# A helical minibinder against flagellin

The target was flagellin from Erythrobacteraceae.

Target sequence: MLKRTDPAAAYKRVDFEALISGCDAQGLVRVCFDDAVAALERALWADAHDRPDIRRKALERAQMGLLTLLSGLDTSQPVSKSLDVFYRSLLARVTNAQKHFNRTAVEMTRDDLKDIAASLLGQPRKAA

Starting binder: MTERQKRIKFLEKMMDETEKLIEEYKKKGPSGEILKKIYELKFKYDVLFMLLTNEIVDELDEQ

A model of the two together, with the target as the first chain:
């Protein structure tokens, strides 16, 4: 049961069956982007509400999403080398945010992640 | 069926796909086509693991 005060929690109700069974590789990448972005937004929400317990877990979730994106890179493609560098940079920034949370840095990481998703996947069905 | 039961069912389906792919690899050997299928299946497992791990952690925190 999700609490109404956590605006990112509704995103978790995505139907696993539909996503995993029906997705091609790009669809799975979209799942990872969406999950990581939602996690960063939850971390920002938790920070604004003085909930360091939720903030820490949300950053851990964002790290998992970035690690999953890294694991899905097809190294035979030239764009994957640039994505590898970029994802590792974002991962380092999220890892640093666990030690020294900085709201602006997390917002920039979220926005950078959204920009990569838009560039890589074109315009998948996701809210701006 | 519960959400957990649905997830277990689809994990079992992915395990069946893995077994079939292993048998195809044993028969035909490595090829670009088979390697691509292996990477795609691995990524499906990685995403499933991510989603399931997150759900388990959320459930433990709600207790």
């Amino acid at each position: 049961m999700l609490k109404r005060t956590d605006p990112a929690a509704a995103y978790k109700r995505v139907d696993f069956e539909a996503l995993i069974s029906g997705c091609d590789a790009q669809g799975l990448v979209r799942v990872c982007f969406d999950d990581a972005v939602a996690a960063l937004e939850r971390a920002l929400w938790a920070d604004a509400h003085d909930r360091p317990d939720i903030r820490r877990k949300a950053l851990e979730r964002a790290q998992m999403g970035l690690l999953t994106l890294l694991s899905g890179l097809d190294t035979s493609q030239p764009v994957s080398k640039s994505l590898d560098v970029f994802y590792r940079s974002l991962l380092a920034r999220v890892t640093n945010a666990q030690k020294h949370f900085n709201r602006t840095a997390v917002e920039m990481t979220r926005d950078d992640l959204k920009d990569i998703a838009a560039s890589l996947l074109g315009q998948p069905r996701k809210a701006a | 069926m519960t959400e957990r039961q649905k997830r277990i069912k689809f994990l079992e389906k992915m395990m069946d796909e893995t077994e079939k792919l292993i048998e195809e690899y044993k028969k035909k050997g490595p090829s670009g086509e088979i390697l691509k299928k292996i990477y795609e299946l691995k990524f499906k497992y990685d995403v499933l693991f991510m989603l399931l791990t997150n759900e388990i952690v959320d459930e433990l925190d709600e207790q």

All structures were computed, and the effect of each mutation was inferred from the predicted interface rather than measured.

## Around target Leu28 and Phe16

The model estimated that Lys6Met with Phe43Leu diminished binding. In the starting binder, Lys6 had no regular partner, whereas Phe43 lay against target Leu28, Val29, Cys32, Thr68 and Gly72. Leucine may have been too small to cover this patch, but the variant could not be placed reliably, and neither mutation was tested alone.

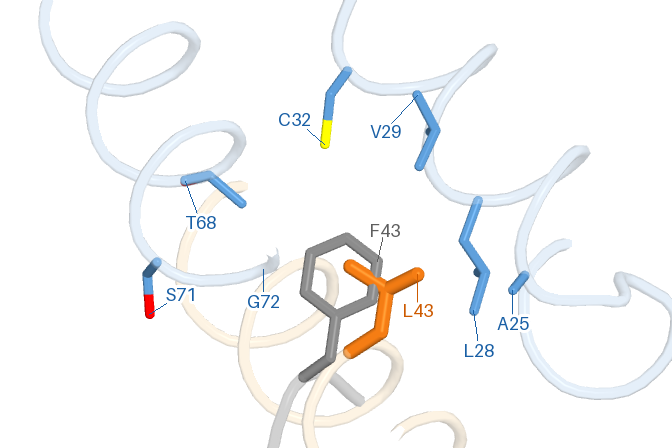
Phe43Leu near target Leu28, Val29, Cys32, Thr68 and Gly72, with the old side chain gray, the new one orange and target residues blue. Throughout, dashed lines are the polar contacts of just the one model drawn; the discussion ignores those that don't recur across predictions.

Compared with the parent, still the starting binder, Leu52Ile with Glu55Ser was predicted to reduce affinity. Binder Leu52 had rested on target Phe16, and Glu55 had grazed Lys12 and Phe16. Branching near the backbone at 52 or shortening at 55 could have disturbed that edge, though the modelled arrangement was too uncertain to tell.

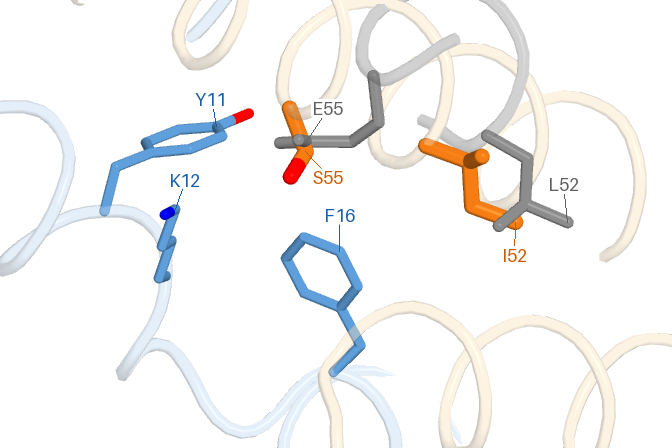
Leu52Ile and Glu55Ser beside target Tyr11, Lys12 and Phe16.

Met14Glu would probably improve binding greatly, and this design became the parent. The methionine had only brushed target Ile20, and the glutamate only brushed Ser21. Elsewhere, binder Leu11 gained contact with target Phe16, and binder Val47 with target Cys32. A polar residue at this margin may have let the helices settle better, since its own contact explained little.

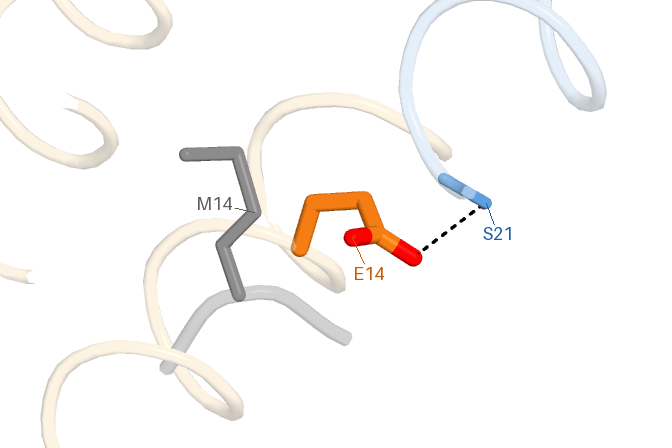
Met14Glu near target Ser21, with the old binder laid onto the new pose.

Once Arg7Trp and Val47Ile were introduced, the predicted interaction was severely undermined. Binder Arg7 had leaned on target Phe16, and Val47 had sat against Leu28 and Cys32. Either bulkier replacement might have crowded the interface, but no trustworthy arrangement emerged to show which.

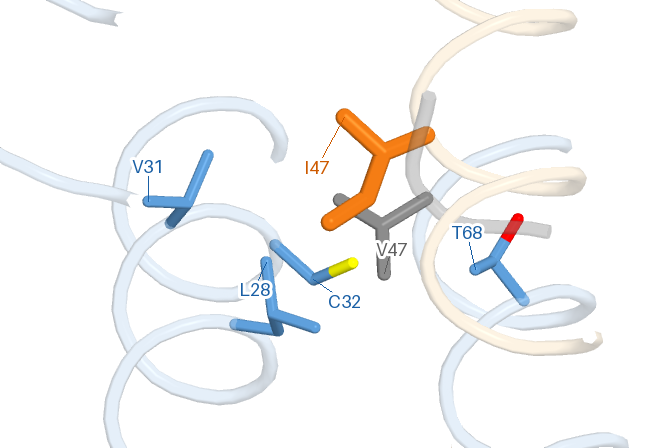
Val47Ile among target Leu28, Val31, Cys32 and Thr68.

## The margins near target Gly72 and Ser21

Tyr39His produced tighter predicted binding and was carried forward. The tyrosine had hydrogen-bonded to the target backbone at Gly72, Leu73 and Asp74, and had also lain against Asp74. Histidine kept only the bond to Gly72. The smaller ring perhaps fitted more easily where the target helix turned into a loop, although the contacts alone did not explain the gain.

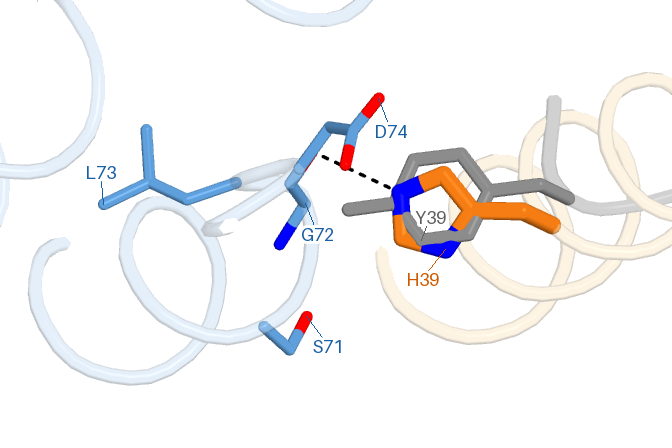
Tyr39His beside target Gly72, Leu73 and Asp74.

For the Glu14Asn variant, computed affinity held roughly steady, and the parent was kept. Glutamate had skimmed target Ile20 and Ser21, while asparagine made no lasting contact. The earlier benefit at this position therefore seemed to need neither a negative charge nor a particular partner.

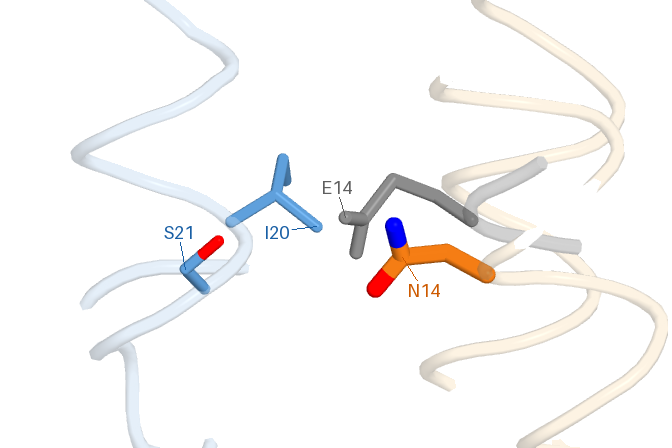
Glu14Asn near target Ile20 and Ser21.

## Along the binder's second helix

The model estimated that Phe43Tyr with Asp46Leu sharply diminished binding. Tyrosine retained most of the phenylalanine's contacts but lost target Cys32. Leucine gave up the aspartate's hydrogen bond to target Ser71 and merely grazed Thr68 and Ser71. Both a hydroxyl added at a largely nonpolar patch and the loss of a polar partner were plausible causes.

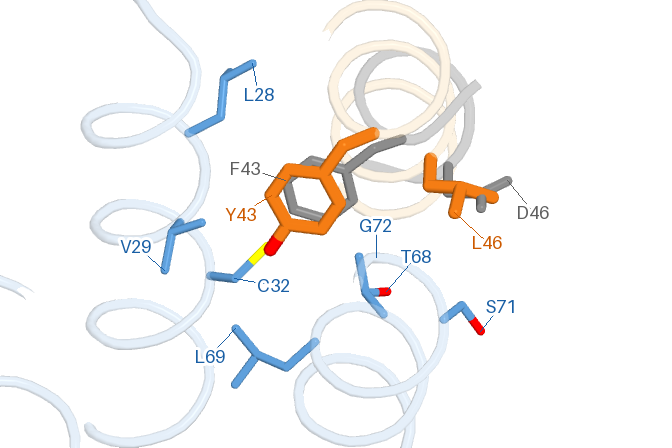
Phe43Tyr and Asp46Leu against target Leu28, Val29, Cys32, Thr68, Ser71 and Gly72.

Relative to the parent, Asn54Gln was predicted to reduce affinity substantially. Asparagine had hydrogen-bonded to both Asp35 and Arg61 of the target. Glutamine held on to Arg61 but lost Asp35, and binder Asp61 no longer rested against target Lys57. The amide was unchanged, so the extra methylene probably carried it out of position for Asp35.

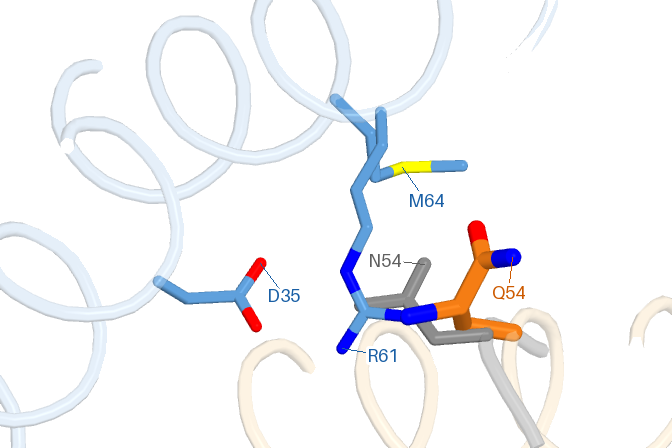
Asn54Gln near target Asp35, Arg61 and Met64.

Asp46Asn would probably leave binding essentially untouched, and it was not adopted. Asparagine made the same hydrogen bond to target Ser71 as aspartate had. A serine hydroxyl can pair with either an amide or a carboxylate, which suggested that this site called for a short polar group, charged or not.

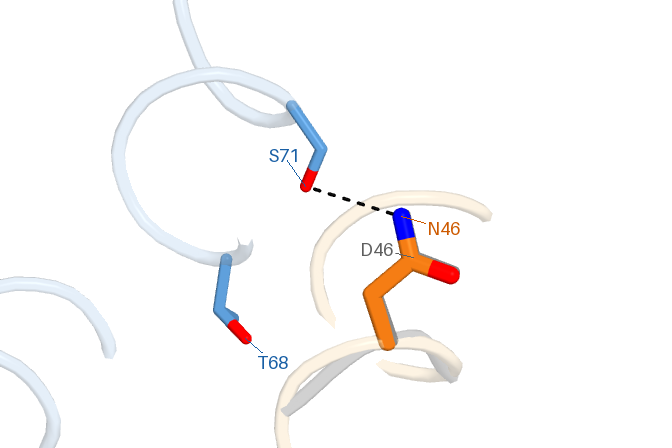
Asp46Asn beside target Thr68 and Ser71.

With Phe43Gly and Leu51Tyr in place, the modelled interaction was greatly weakened. Glycine removed the ring that had covered the target patch around Leu28, and it also tends to destabilize helices. Tyrosine put a larger, more polar group where binder Leu51 had met target Val31. Either could have been responsible, and the model found no dependable placement for this binder.

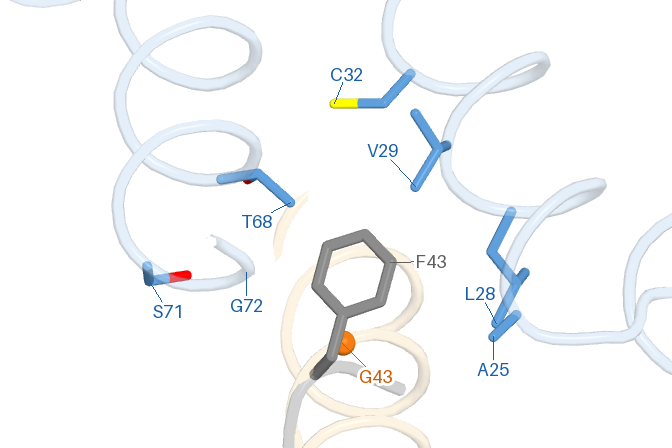
Phe43Gly facing target Leu28, Val29, Cys32, Thr68 and Gly72.

## The flanks near target Arg13, Ile20 and Arg61

Arg7Met with Val57Glu yielded tighter predicted binding, and both passed into the new parent. Binder Arg7 had touched only target Phe16, whereas methionine lay along Arg13, Phe16 and Glu17. Binder Val57 had scarcely reached target Arg61, but glutamate formed a salt bridge with it and leaned on target Lys57, despite the like charge of target Glu60 nearby.

Binder Glu3 also gained contact with target Ala10 and Arg13, while binder Phe10 and Leu11 left target Phe16 and binder Thr53 left target Met64. Removing a positive charge near Arg13 and adding a negative one near Arg61 both made chemical sense, but their contributions could not be separated.

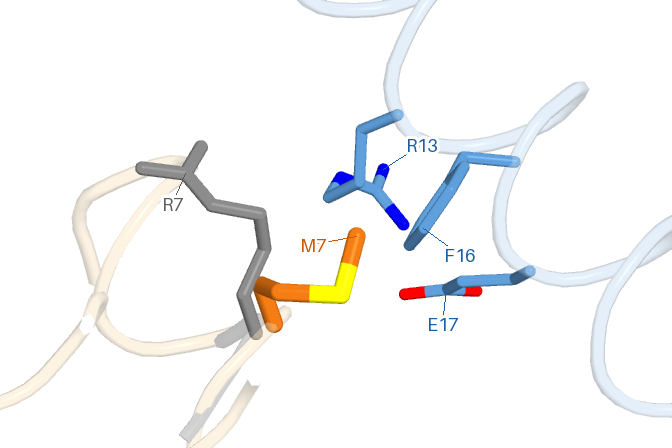
Arg7Met against target Arg13, Phe16 and Glu17.

For the design with Leu11Thr and Lys44Arg, predicted affinity stayed about level, so the parent remained. Binder Leu11 had lacked a steady partner, and threonine only brushed target Phe16. Arginine kept the lysine's contact with target Leu28 and added a hydrogen bond to the Ile20 backbone. Binder Leu48 also reached Ile20, but binder Met7 lost target Glu17 and binder Arg4 approached the like-charged target Lys12. These gains and losses may have cancelled.

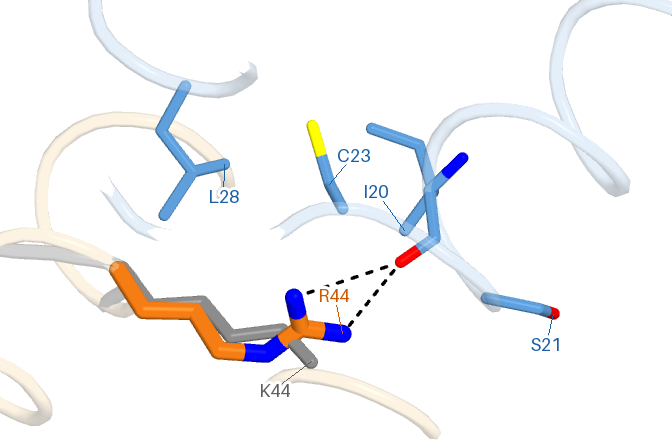
Lys44Arg near target Ile20, Ser21, Cys23 and Leu28.

## The binder's loop and the polar periphery

The model estimated that Pro30Lys strongly diminished binding. Neither residue made steady contact with the target from this loop between the binder's helices. Yet the binder shifted, with Glu3 losing target Ala10 and Arg13, and Met7 losing Arg13. Proline restricts the backbone, so it may have helped to hold the helices in register.

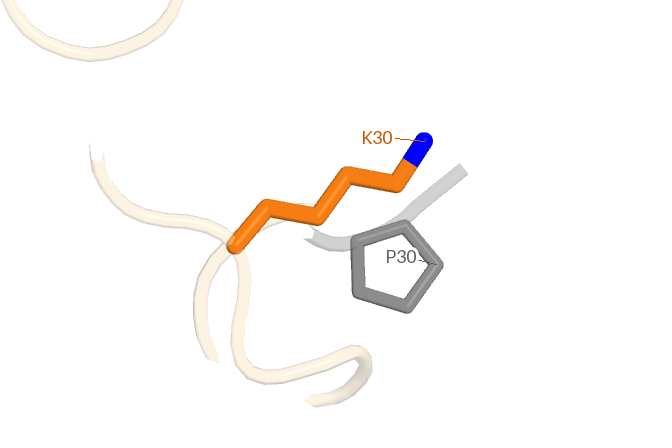
Pro30Lys, with no target residue close enough to be drawn.

Compared with the parent, Glu14Tyr was expected to lower affinity markedly. Glutamate had just reached target Ser21, while tyrosine found no stable partner and the binder moved. Binder Lys9 gained a salt bridge to target Glu17, and binder Lys13 and Lys44 engaged target Ile20, but Glu3 and Met7 lost the same contacts as in the loop variant. Taken with methionine and asparagine, this suggested that position 14 suited compact polar residues better than large, more hydrophobic ones.

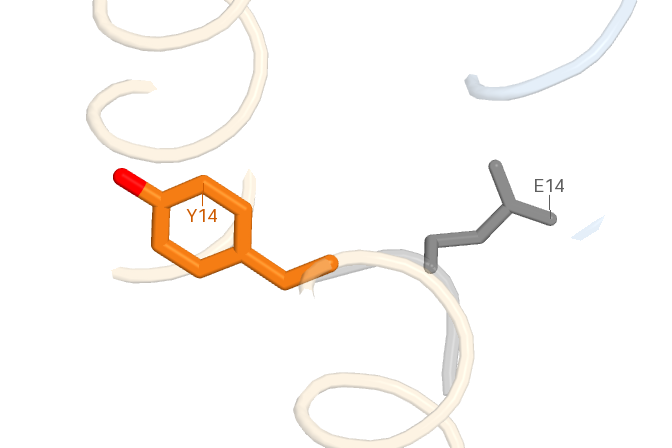
Glu14Tyr, with the old binder laid onto the new pose and no target residue close enough to be drawn.

Asp58Arg would probably compromise binding severely. Aspartate had formed a salt bridge with target Arg61, whereas arginine made no consistent contact, plausibly because the positive charges repelled each other. Binder Glu14 and Lys44 gained hydrogen bonds to target Ser21 and the Ile20 backbone, respectively, but binder Glu3 lost target Ala10 and Arg13, and Met7 lost Glu17.

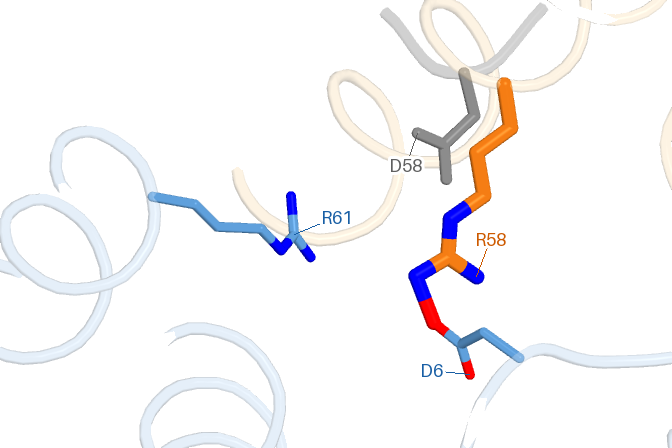
Asp58Arg near target Asp6 and Arg61.

Once Asn54Glu was made, the predicted interaction was heavily undermined. Glutamate gained a salt bridge to target Arg61, but the hydrogen bond to target Asp35 gave way to a close approach of negative charges. Binder Lys44 and Met50 gained hydrogen bonds, while binder Glu3, Met7 and Val47 lost contacts. As with glutamine, a longer side chain had lost the bond to Asp35, here probably with repulsion as an added cost.

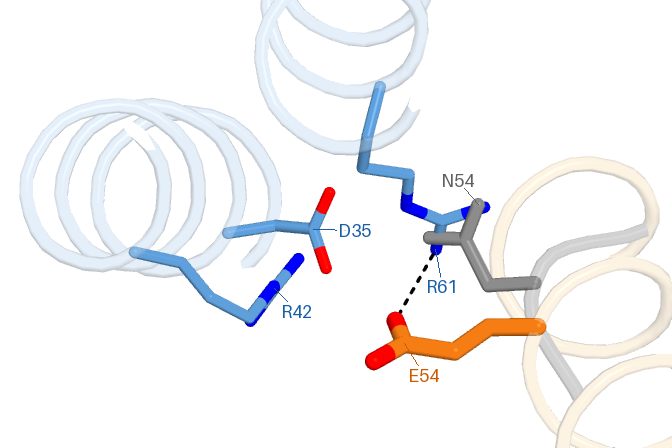
Asn54Glu near target Asp35, Arg42 and Arg61.

## The interface as a whole

The best design carried Arg7Met, Met14Glu, Tyr39His and Val57Glu. It was predicted to bind far better than the starting binder, and its interface was modelled with confidence.

Final binder: MTERQKMIKFLEKEMDETEKLIEEYKKKGPSGEILKKIHELKFKYDVLFMLLTNEIEDELDEQ

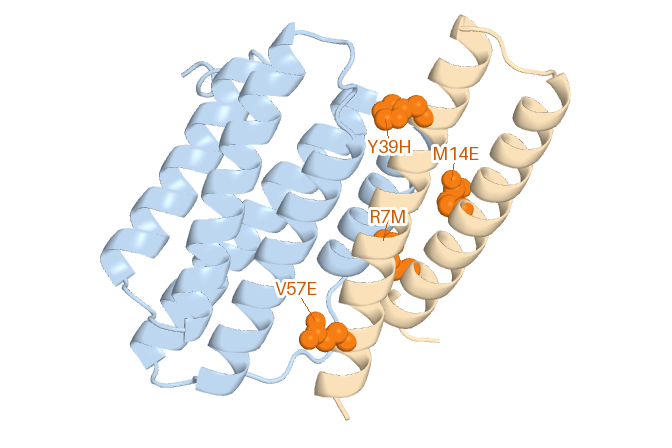
The final complex, with the target pale blue, the binder pale orange and the side chains that differ from the start as orange spheres.

The predictions favored a hydrophobic center on the binder's second helix, with Phe43, Val47, Met50 and Leu51 covering the target surface around Leu28, Val31, Cys32, Met64 and Thr68. Every design that altered 43, 47 or 51 fared worse, though always with a second mutation present.

Around that center, they favored binder His39 at the target Gly72 backbone, aspartate or asparagine at 46 for target Ser71, and asparagine specifically at 54 for target Asp35. Acidic binder residues at 57, 58 and 61 complemented target Lys57 and Arg61. On the first helix, Glu3, Met7 and Phe10 covered the target stretch from Ala10 to Ile20, with a compact polar residue preferred at binder position 14.

The changes to avoid, by these predictions, were a longer side chain at binder position 54, a positive charge at 58, hydrophobic bulk at 14 and the loss of Pro30 from the loop.